Interviewer: The target is mitochondrial tetratricopeptide repeat protein 19 from Eupercaria, possibly just one domain: MSDLATVLDLRGLHAEALALVRRAVDLSRSAGHPDQHVLLGNMAGILLHTGRLEDSVRFYLEALGLARQAGDQEAVDQIHLGLQEVKKRDQERKEKEEAAQK

The starting binder is a nanobody, numbered sequentially along its chain: QVKLQESGGGLVQPGGSLRLSCASSVPVDEFVAMGWYRQAPGKQRELVAGITFLGSTNYADSVKGRFTISRDDAKNTVFLQMNSLTTEDTAVYYCNALEFSESSFYSYWGQGTQVTVSS

The predicted pose of the binder on its target:
């Protein structure tokens, strides 16, 4: 399910990818699956690519807390990269807004 | 080098209000997130409220509708407005900030401020 969502995201099918990841997260929460942080990180990535930066940060931070609890350093590193990209896009958005209001 | 200093705790009657402040030695908009945690005697520390650098907030279910987190970038301060307090809110409240650098995440903690709700 996550792999298909990643492929759909790369092809610009963000809405479908988001729906699939939401379903996977819901199922993982119900089952108490130990990889819940991976699914939340994928959700955050899709939100990032659709420009929903505020929601993306929220999901990345939830994923980070769980990844640390699981001792999953690879996931922590991926979340770090994702948050760096959010900050970059947020700065670009702010610079465009400042220029437009002059 | 980052320092967080809490203030505003104290003794209050049930139904009362308090406002906690967390002053940062660096700009608060540079943290990925800031938040408030609390620890009651004999219990584990729990998240109370958080706010991200983009302004999104989240709350523990037990405080929704009663507590409000906010951020004042000009004052480098995060606030927790606590209304309709009950004895269950008695705890030490800690400010937390999450920062990231090129390769890692760092958490910073204040020393804590006591909130006591007692009739």
């Amino acid at each position: 399910m996550s792999d298909l969502a990643t492929v759909l995201d790369l092809r610009g099918l963000h809405a479908e990818a988001l729906a699939l990841v939401r379903r996977a997260v819901d199922l993982s929460r119900s089952a108490g699956h130990p990889d819940q942080h991976v699914l939340l990180g994928n959700m955050a990535g899709i939100l990032l690519h659709t420009g929903r930066l505020e929601d993306s940060v929220r999901f990345y931070l939830e994923a980070l807390g769980l990844a640390r609890q699981a001792g999953d350093q690879e996931a922590v590193d991926q979340i770090h990269l994702g948050l760096q990209e959010v900050k970059k896009r947020d700065q670009e958005r702010k610079e465009k807004e400042e220029a437009a209001q002059k | 080098q980052v320092k967080l200093q809490e203030s505003g705790g104290g003794l209050v009657q049930p139904g009362g209000s308090l406002r906690l402040s967390c002053a940062s030695s660096v700009p608060v908009d540079e943290f990925v997130a800031m938040g408030w945690y609390r620890q009651a005697p004999g219990k584990q520390r729990e998240l109370v409220a958080g706010i991200t650098f983009l302004g999104s907030t989240n709350y523990a279910d037990s405080v929704k509708g009663r507590f409000t987190i906010s951020r004042d970038d000009a004052k480098n301060t995060v606030f927790l407005q606590m209304n309709s307090l009950t004895t269950e809110d008695t705890a030490v409240y800690y400010c937390n900030a999450l920062e990231f650098s090129e390769s890692s995440f760092y958490s910073y903690w204040g020393q804590g401020t006591q909130v006591t709700v007692s009739s």

Where do they meet?

Designer: On a helical face of the target, where hydrophobic Val57, Leu61, Leu64, Val76, Ile79 and Leu83 lie among polar residues such as Arg58, Arg68, His80 and Lys87. All three binder CDR loops contribute. The structures are predictions, and every verdict on binding comes from scoring their interfaces, not from measurement.

Interviewer: We begin by mutating the binder's Ala33 to Pro, Phe100 to Arg, Glu102 to Gln and Ser104 to Thr.

Designer: Phe100 rests against target His80, Leu83, Gln84 and Lys87; the others graze target Leu61, His80 or Gln84. The variant is a far poorer predicted binder, with no reliable placement. Arginine beside target Lys87 may be unwelcome, but any of the four could be responsible.

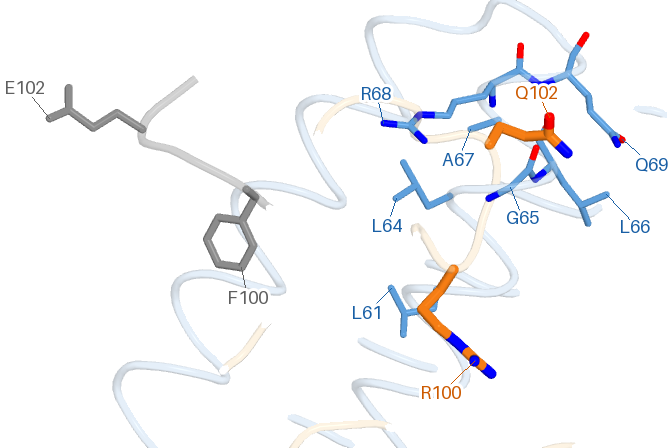
Phe100 to Arg and Glu102 to Gln, overlaid on the earlier pose with target Leu61, Leu64 and Arg68; old side chains are gray, new ones orange and target residues blue. Throughout, dashed lines are the polar contacts of just the one model drawn; the discussion ignores those that don't recur across predictions.

Interviewer: What about Leu98 to Tyr with Ser101 to Gly?

Designer: Leu98 brushes target Leu61, Leu64 and Arg68, and Ser101's backbone hydrogen-bonds to target His80. The pair is predicted to diminish binding sharply, leaving the pose uncertain. Tyrosine may crowd the interface, or glycine may loosen CDR3.

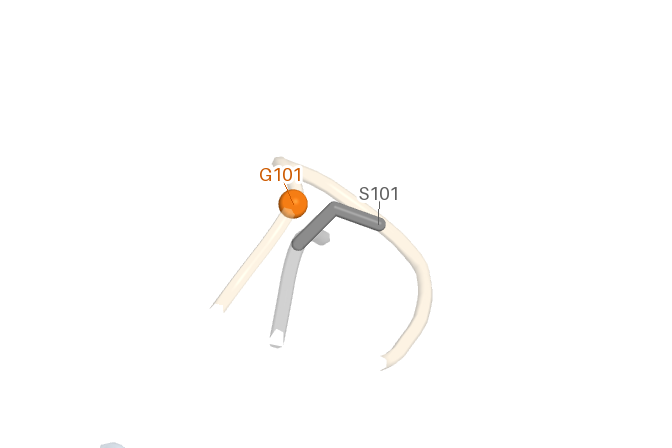
Ser101 to Gly, with no target residue near enough to draw.

Interviewer: Next come Glu30 to Tyr, Val32 to Phe, Phe53 to Leu and Ser104 to Val.

Designer: Val32 contacts target Leu61 and Leu83, and Phe53 target Val57 and Lys87. Glu30 and Ser104 skim target Lys87 and His80, respectively. This is expected to be a much weaker binder, and it finds no convincing pose. Enlarging one hydrophobic contact while shrinking another could spoil the fit.

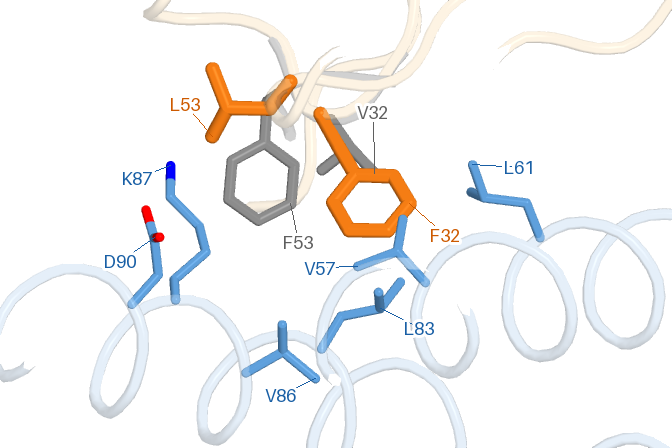
Val32 to Phe and Phe53 to Leu, overlaid on the earlier pose near target Val57, Leu61, Leu83 and Lys87.

Interviewer: And Phe53 to Asp alone?

Designer: That replaces the CDR2 ring lying against target Val57 and Lys87. Predicted binding falls steeply, and no dependable complex emerges. Aspartate probably cannot replace the ring's nonpolar surface, and it may be repelled by target Asp90.

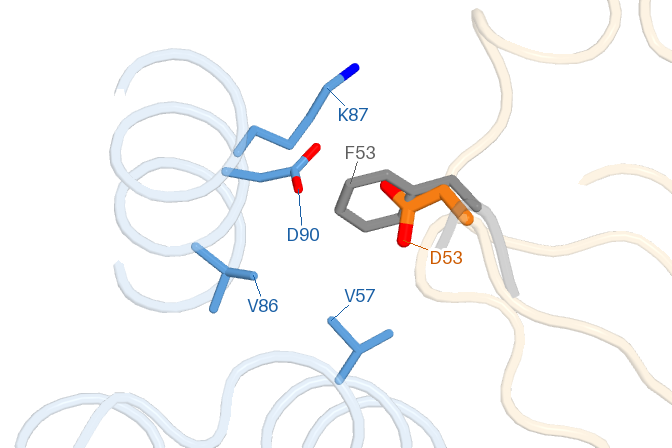
Phe53 to Asp, overlaid on the earlier pose beside target Val57, Val86, Lys87 and Asp90.

Interviewer: What does Ala33 to Glu do?

Designer: Ala33, in CDR1, only just reaches target Leu61. The mutation is predicted to boost binding, making this the incumbent, the design on which later steps build. Glu33 lies against target Leu61 and forms a salt bridge with target Arg58. The longer side chain plausibly fills space better; how much the charge adds is unclear.

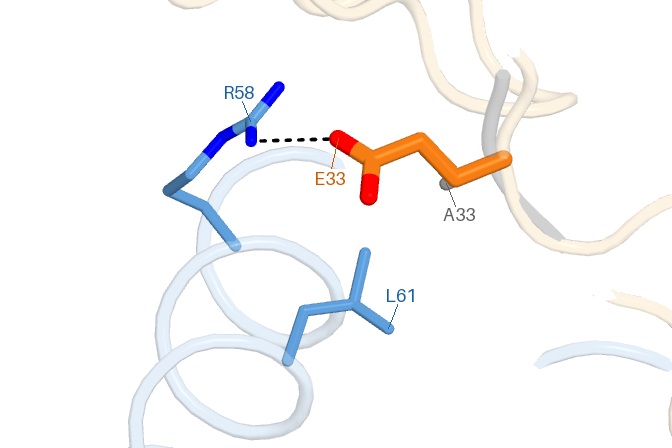
Ala33 to Glu, with target Arg58 and Leu61.

Interviewer: Now Leu54 to Phe, Thr57 to Asn, Asn58 to Trp and Glu102 to Asp.

Designer: Leu54 nestles against target Leu53, Glu54 and Asp90. Asn58 contacts target Arg58, which Thr57 grazes, and Glu102 skims target His80 and Gln84. The result is a much poorer predicted binder without a settled pose. Two bulky rings may overcrowd CDR2.

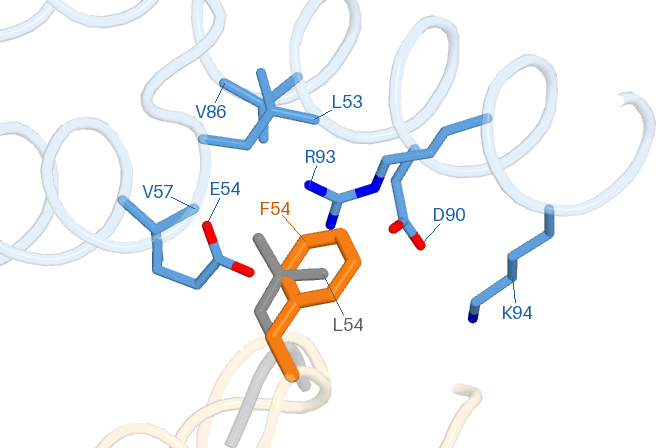
Leu54 to Phe, overlaid on the earlier pose near target Leu53, Glu54, Val57 and Asp90.

Interviewer: How about Val32 to Ile, Ser101 to Leu, Ser103 to Asp and Ser107 to Asp?

Designer: Val32 meets target Leu61 and Leu83. Ser101 bonds to target His80, Ser103 brushes it, and Ser107 has no regular partner. Predicted binding is about level, so the incumbent stays. The first three positions keep their contacts, and Asp107 pairs with target Arg68, while Glu33 loses its salt bridge. Gain and loss may cancel.

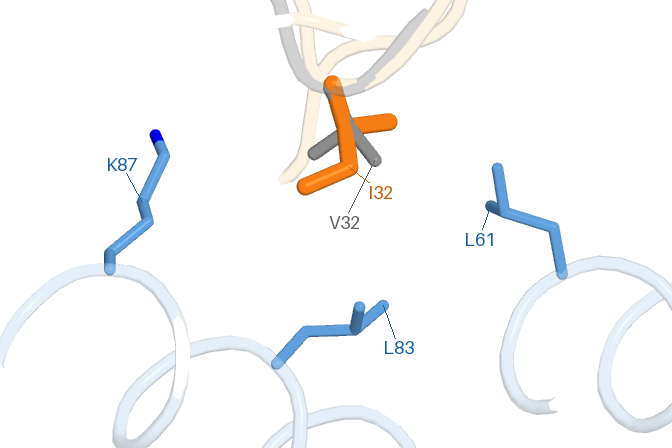
Val32 to Ile, with target Leu61, Leu83 and Lys87.

Interviewer: Take Glu33 to Asp, Thr57 to Leu, Leu98 to Asp and Phe100 to Glu.

Designer: Glu33 engages target Arg58 and Leu61, and Phe100 covers the target's His80 and Leu83 patch. Thr57 and Leu98 touch only lightly. Expect a far weaker binder, with no trustworthy pose. Carboxylates at 98 and 100 would face target leucines, where shedding water is probably costly.

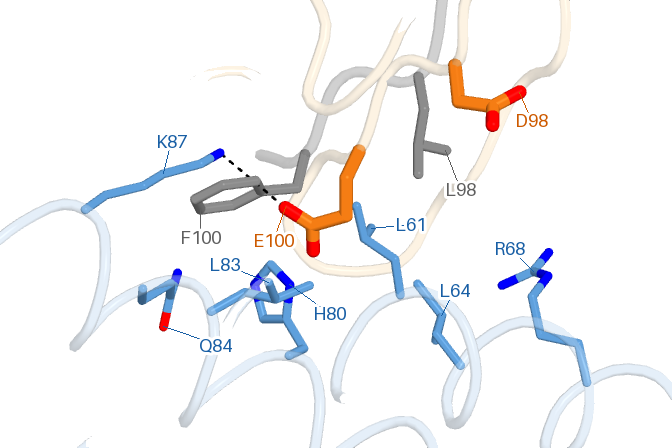
Phe100 to Glu and Leu98 to Asp, with target Leu61, Leu64, His80 and Leu83.

Interviewer: What if Val32 to Ile comes by itself?

Designer: Valine sits against target Leu61 and Leu83. Predicted binding hardly moves, and the mutation is not kept. Isoleucine also reaches target Lys87, but Glu33's salt bridge disappears. There seems to be room for an extra methyl group, without clear benefit.

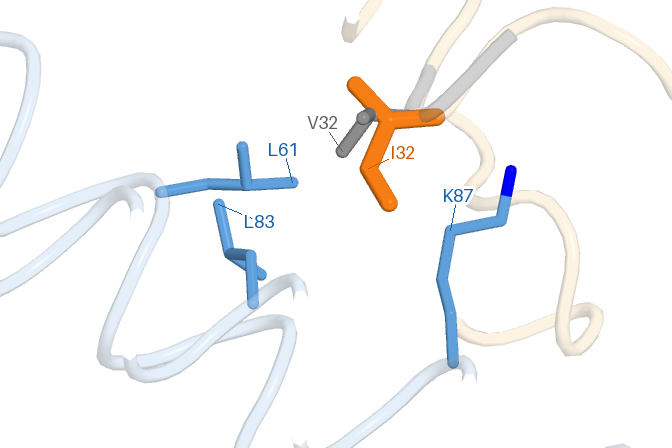
Val32 to Ile, beside target Leu61, Leu83 and Lys87.

Interviewer: The next step has Glu33 to Val, Leu54 to Asn, Leu98 to Ile and Ser103 to Tyr.

Designer: Glu33 contacts target Arg58 and Leu61, and Leu54 target Leu53, Glu54 and Asp90; the other two are marginal. Together they are predicted to diminish binding greatly, and the placement becomes unreliable. Lost reach at 33 or lost hydrophobic surface at 54 could contribute.

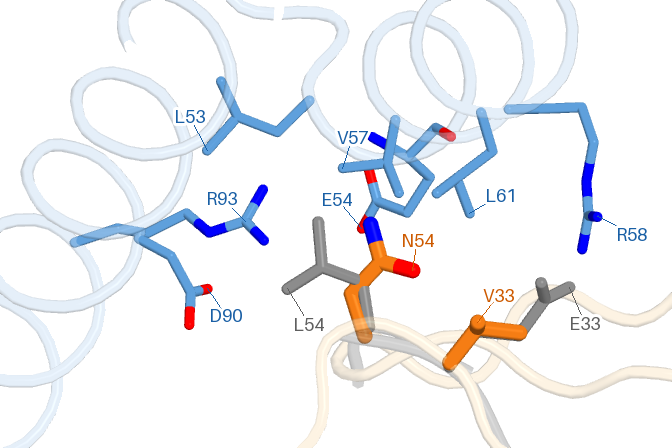
Leu54 to Asn and Glu33 to Val, overlaid on the earlier pose near target Leu53, Glu54, Arg58 and Leu61.

Interviewer: And Ser56 to Tyr with Phe105 to Tyr?

Designer: Ser56 skims target Glu54 and Arg58. Phe105 sits among target Leu64, Val76, Ile79, His80 and Leu83. This is a far poorer predicted binder, lacking a credible pose. That largely nonpolar pocket may reject a hydroxyl, although added bulk at 56 could also matter.

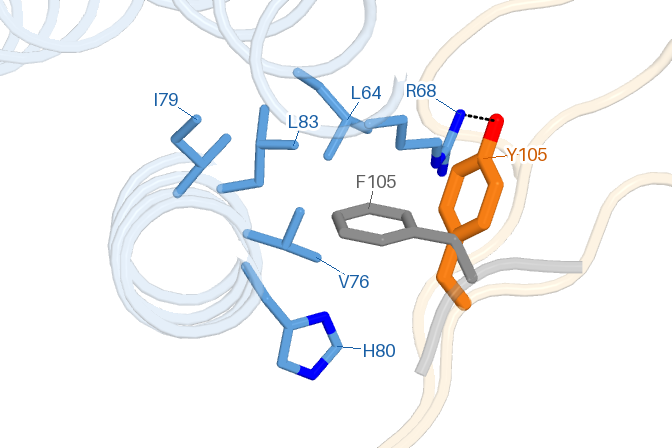
Phe105 to Tyr, with target Leu64, Val76, Ile79, His80 and Leu83.

Interviewer: Consider Leu54 to Ile, Leu98 to His, Ser103 to Glu and Phe105 to Arg.

Designer: Leu54 leans on target Leu53, Glu54 and Asp90, Phe105 occupies its pocket, and the others touch lightly. The variant is expected to be a weaker binder. Ile54 keeps those contacts and adds target Val57, but His98 and Arg105 have no stable partners. Glu33's salt bridge goes, and binder Arg71 approaches the like-charged target Lys94. Vacating the pocket is a likely cost.

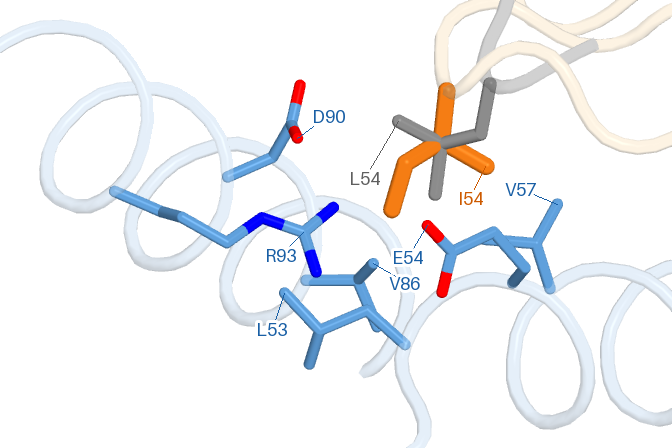
Leu54 to Ile, with target Leu53, Glu54, Val57 and Asp90.

Interviewer: What happens with Asn58 to Thr?

Designer: The binder's Asn58 rests against the target's Arg58. Predicted binding is essentially unchanged, so the incumbent remains. Threonine makes no lasting contact, and Glu33's salt bridge is lost too, suggesting that neither interaction is essential.

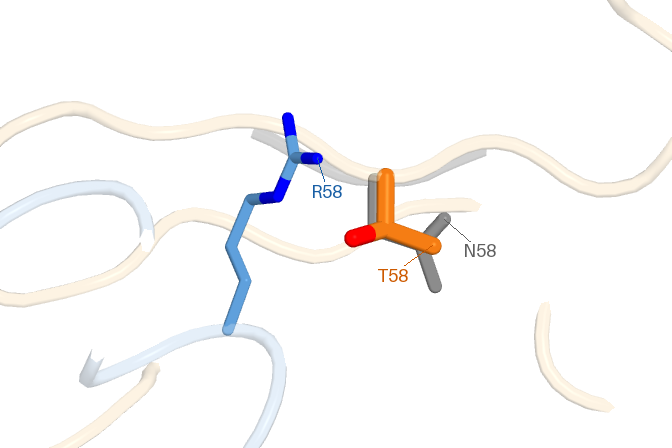
Asn58 to Thr, with target Arg58.

Interviewer: Then Phe53 to Arg with Leu98 to Tyr?

Designer: Phe53 lies against target Val57 and Lys87, while Leu98 grazes target Leu61, Leu64 and Arg68. A much weaker binder is expected, with no well-defined pose. Arginine may suit this partly nonpolar spot poorly, but Tyr98 also appeared in an earlier setback, so the cause is ambiguous.

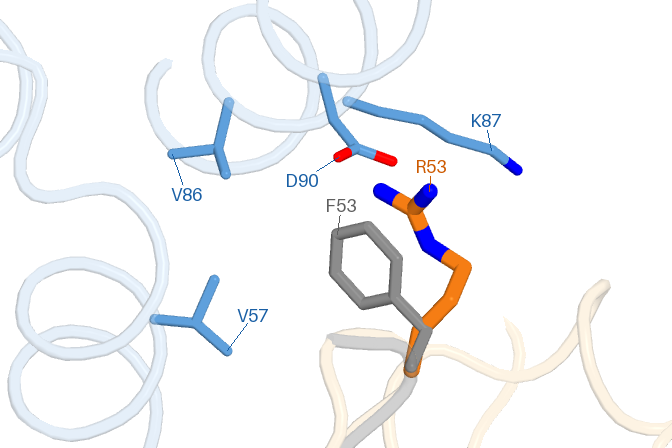
Phe53 to Arg, overlaid on the earlier pose beside target Val57, Val86, Lys87 and Asp90.

Interviewer: Suppose Asn58 to Thr comes with Phe100 to Leu.

Designer: Asn58 touches target Arg58, and Phe100 target His80, Leu83, Gln84 and Lys87. This is a better predicted binder and becomes the incumbent. Leu100 keeps the ring's partners, Glu102's backbone gains a hydrogen bond to target Gln84, and Ser56 settles against target Arg58. Glu33's salt bridge and Val32's close contact with target Leu61 lapse. Since Thr58 alone was neutral, leucine probably drives the gain, perhaps by letting CDR3 sit closer.

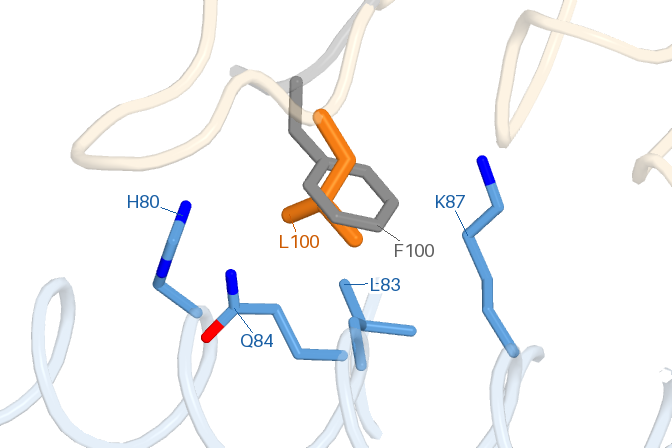
Phe100 to Leu, with target His80, Leu83, Gln84 and Lys87.

Interviewer: What about Ser104 to Gly?

Designer: In the incumbent, Ser104's backbone hydrogen-bonds to target His80. The mutation leaves predicted binding much the same and is not adopted. Glycine keeps that bond, which needs no side chain, although Glu102's bond to target Gln84 drops out.

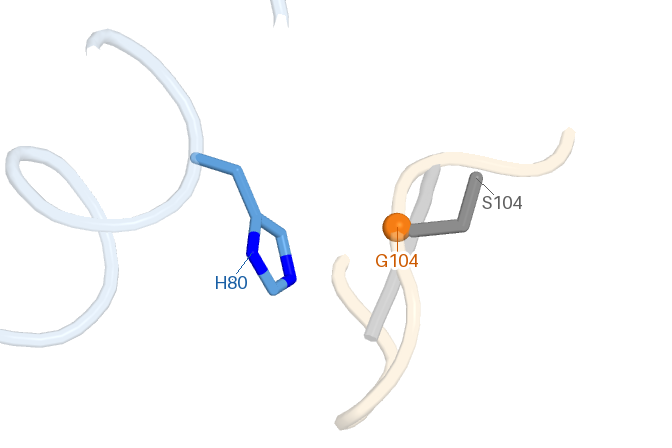
Ser104 to Gly, with target His80.

Interviewer: Next are Leu54 to Asn, Leu98 to Ile, Ser103 to Asn and Ser107 to Arg.

Designer: Leu54 contacts target Leu53, Glu54 and Asp90, Leu98 and Ser103 touch lightly, and Ser107 is unengaged. The combination is predicted to diminish binding severely. Asn54 retains only target Glu54, Ile98 just skims target Leu61, and Arg107 finds no partner. Lost hydrophobic contact may hurt, as might a positive charge near target Arg68.

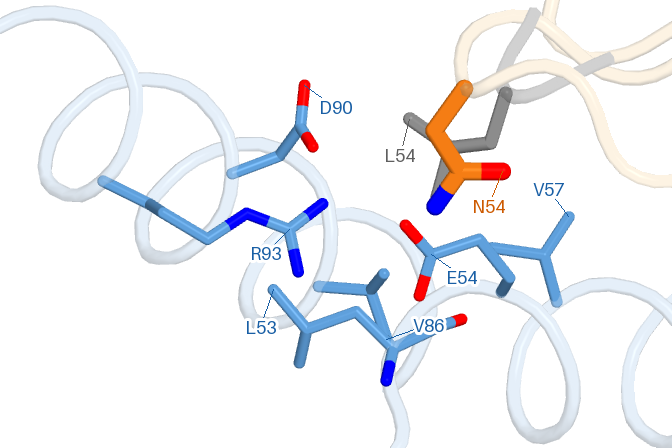
Leu54 to Asn, with target Leu53, Glu54, Val57 and Asp90.

Interviewer: How do Val32 to Ile, Glu33 to Arg, Ser56 to Thr and Ser107 to Asp fare?

Designer: Val32 now only brushes target Leu61 and Lys87. Glu33 rests on target Leu61, Ser56 on target Arg58, and Ser107 remains free. The variant is expected to be a stronger binder and takes over as the incumbent.

Ile32 contacts target Leu83 and Lys87, and Arg33 keeps target Leu61, suggesting that length matters more than charge there. Thr56 hydrogen-bonds to the backbone of target Glu54, both Thr56 and Thr58 contact target Arg58, and Asp107 forms a salt bridge with target Arg68. No single mutation can take the credit, and Ile32 and Asp107 both appeared earlier without a net gain.

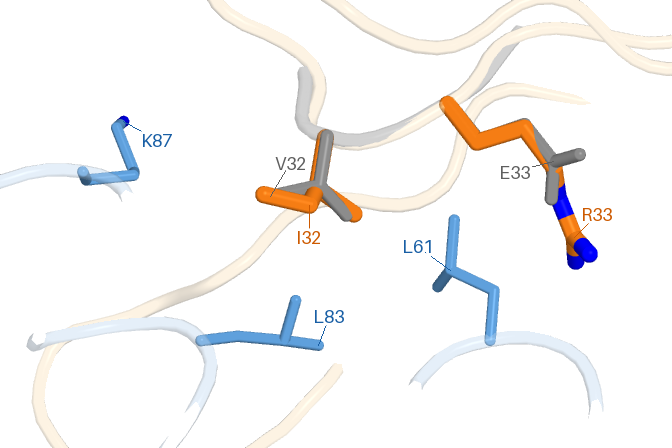
Val32 to Ile and Glu33 to Arg, with target Leu61, Leu83 and Lys87.

Interviewer: And Thr58 to Ala with Phe105 to Asn?

Designer: Thr58 touches target Arg58, and Phe105 fills the pocket around target Leu64 and Ile79. This is a far poorer predicted binder. Neither replacement holds a contact, and the hydrogen bonds from Thr56 and Ser101 vanish. Losing the ring probably matters more, since losing position 58's contact was tolerated before.

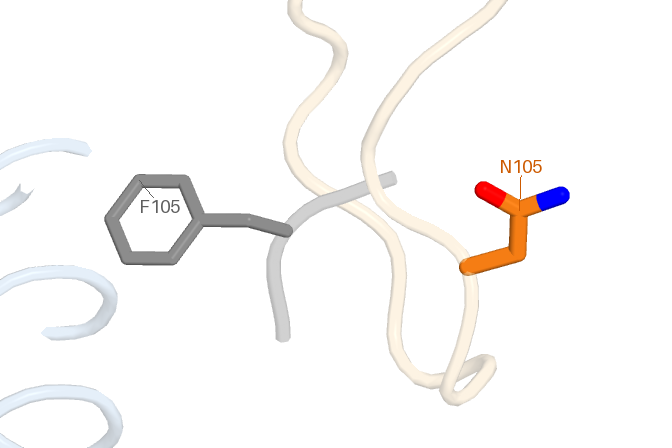
Phe105 to Asn, with the old binder overlaid on the new pose and no target residue near enough to draw.

Interviewer: Which design comes out best overall?

Designer: The incumbent, carrying Val32 to Ile, Ala33 to Arg, Ser56 to Thr, Asn58 to Thr, Phe100 to Leu and Ser107 to Asp. It is a far better predicted binder than the start, with a confidently modelled interface: QVKLQESGGGLVQPGGSLRLSCASSVPVDEFIRMGWYRQAPGKQRELVAGITFLGTTTYADSVKGRFTISRDDAKNTVFLQMNSLTTEDTAVYYCNALELSESSFYDYWGQGTQVTVSS

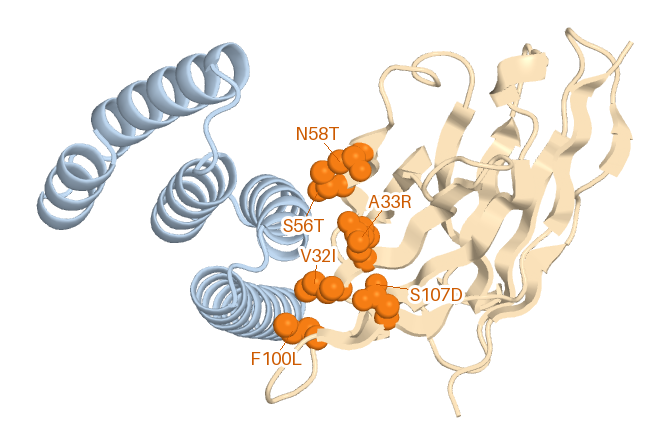
The final complex, with the target pale blue, the binder pale orange and side chains that differ from the start as orange spheres.

Interviewer: So what does this target want from a binder?

Designer: The predictions favor a well-fitted hydrophobic core: Phe105 in the pocket of target Leu64, Val76, Ile79, His80 and Leu83; Phe53 against target Val57 and Lys87; leucine at 54 by target Leu53; and leucine over phenylalanine at 100. In CDR1, valine or isoleucine suits 32, and a long side chain at 33 reaches target Leu61.

Around that core, they favor CDR3 backbone hydrogen bonds to target His80 and Gln84. Thr56 by target Glu54 and Asp107 opposite target Arg68 belong to the best combination, though their separate worth is unknown.

They disfavor polar or charged replacements at 53, 54, 100 and 105, added bulk in CDR2, and replacing Leu98. Of those warnings, only aspartate at 53 rests on a mutation made alone.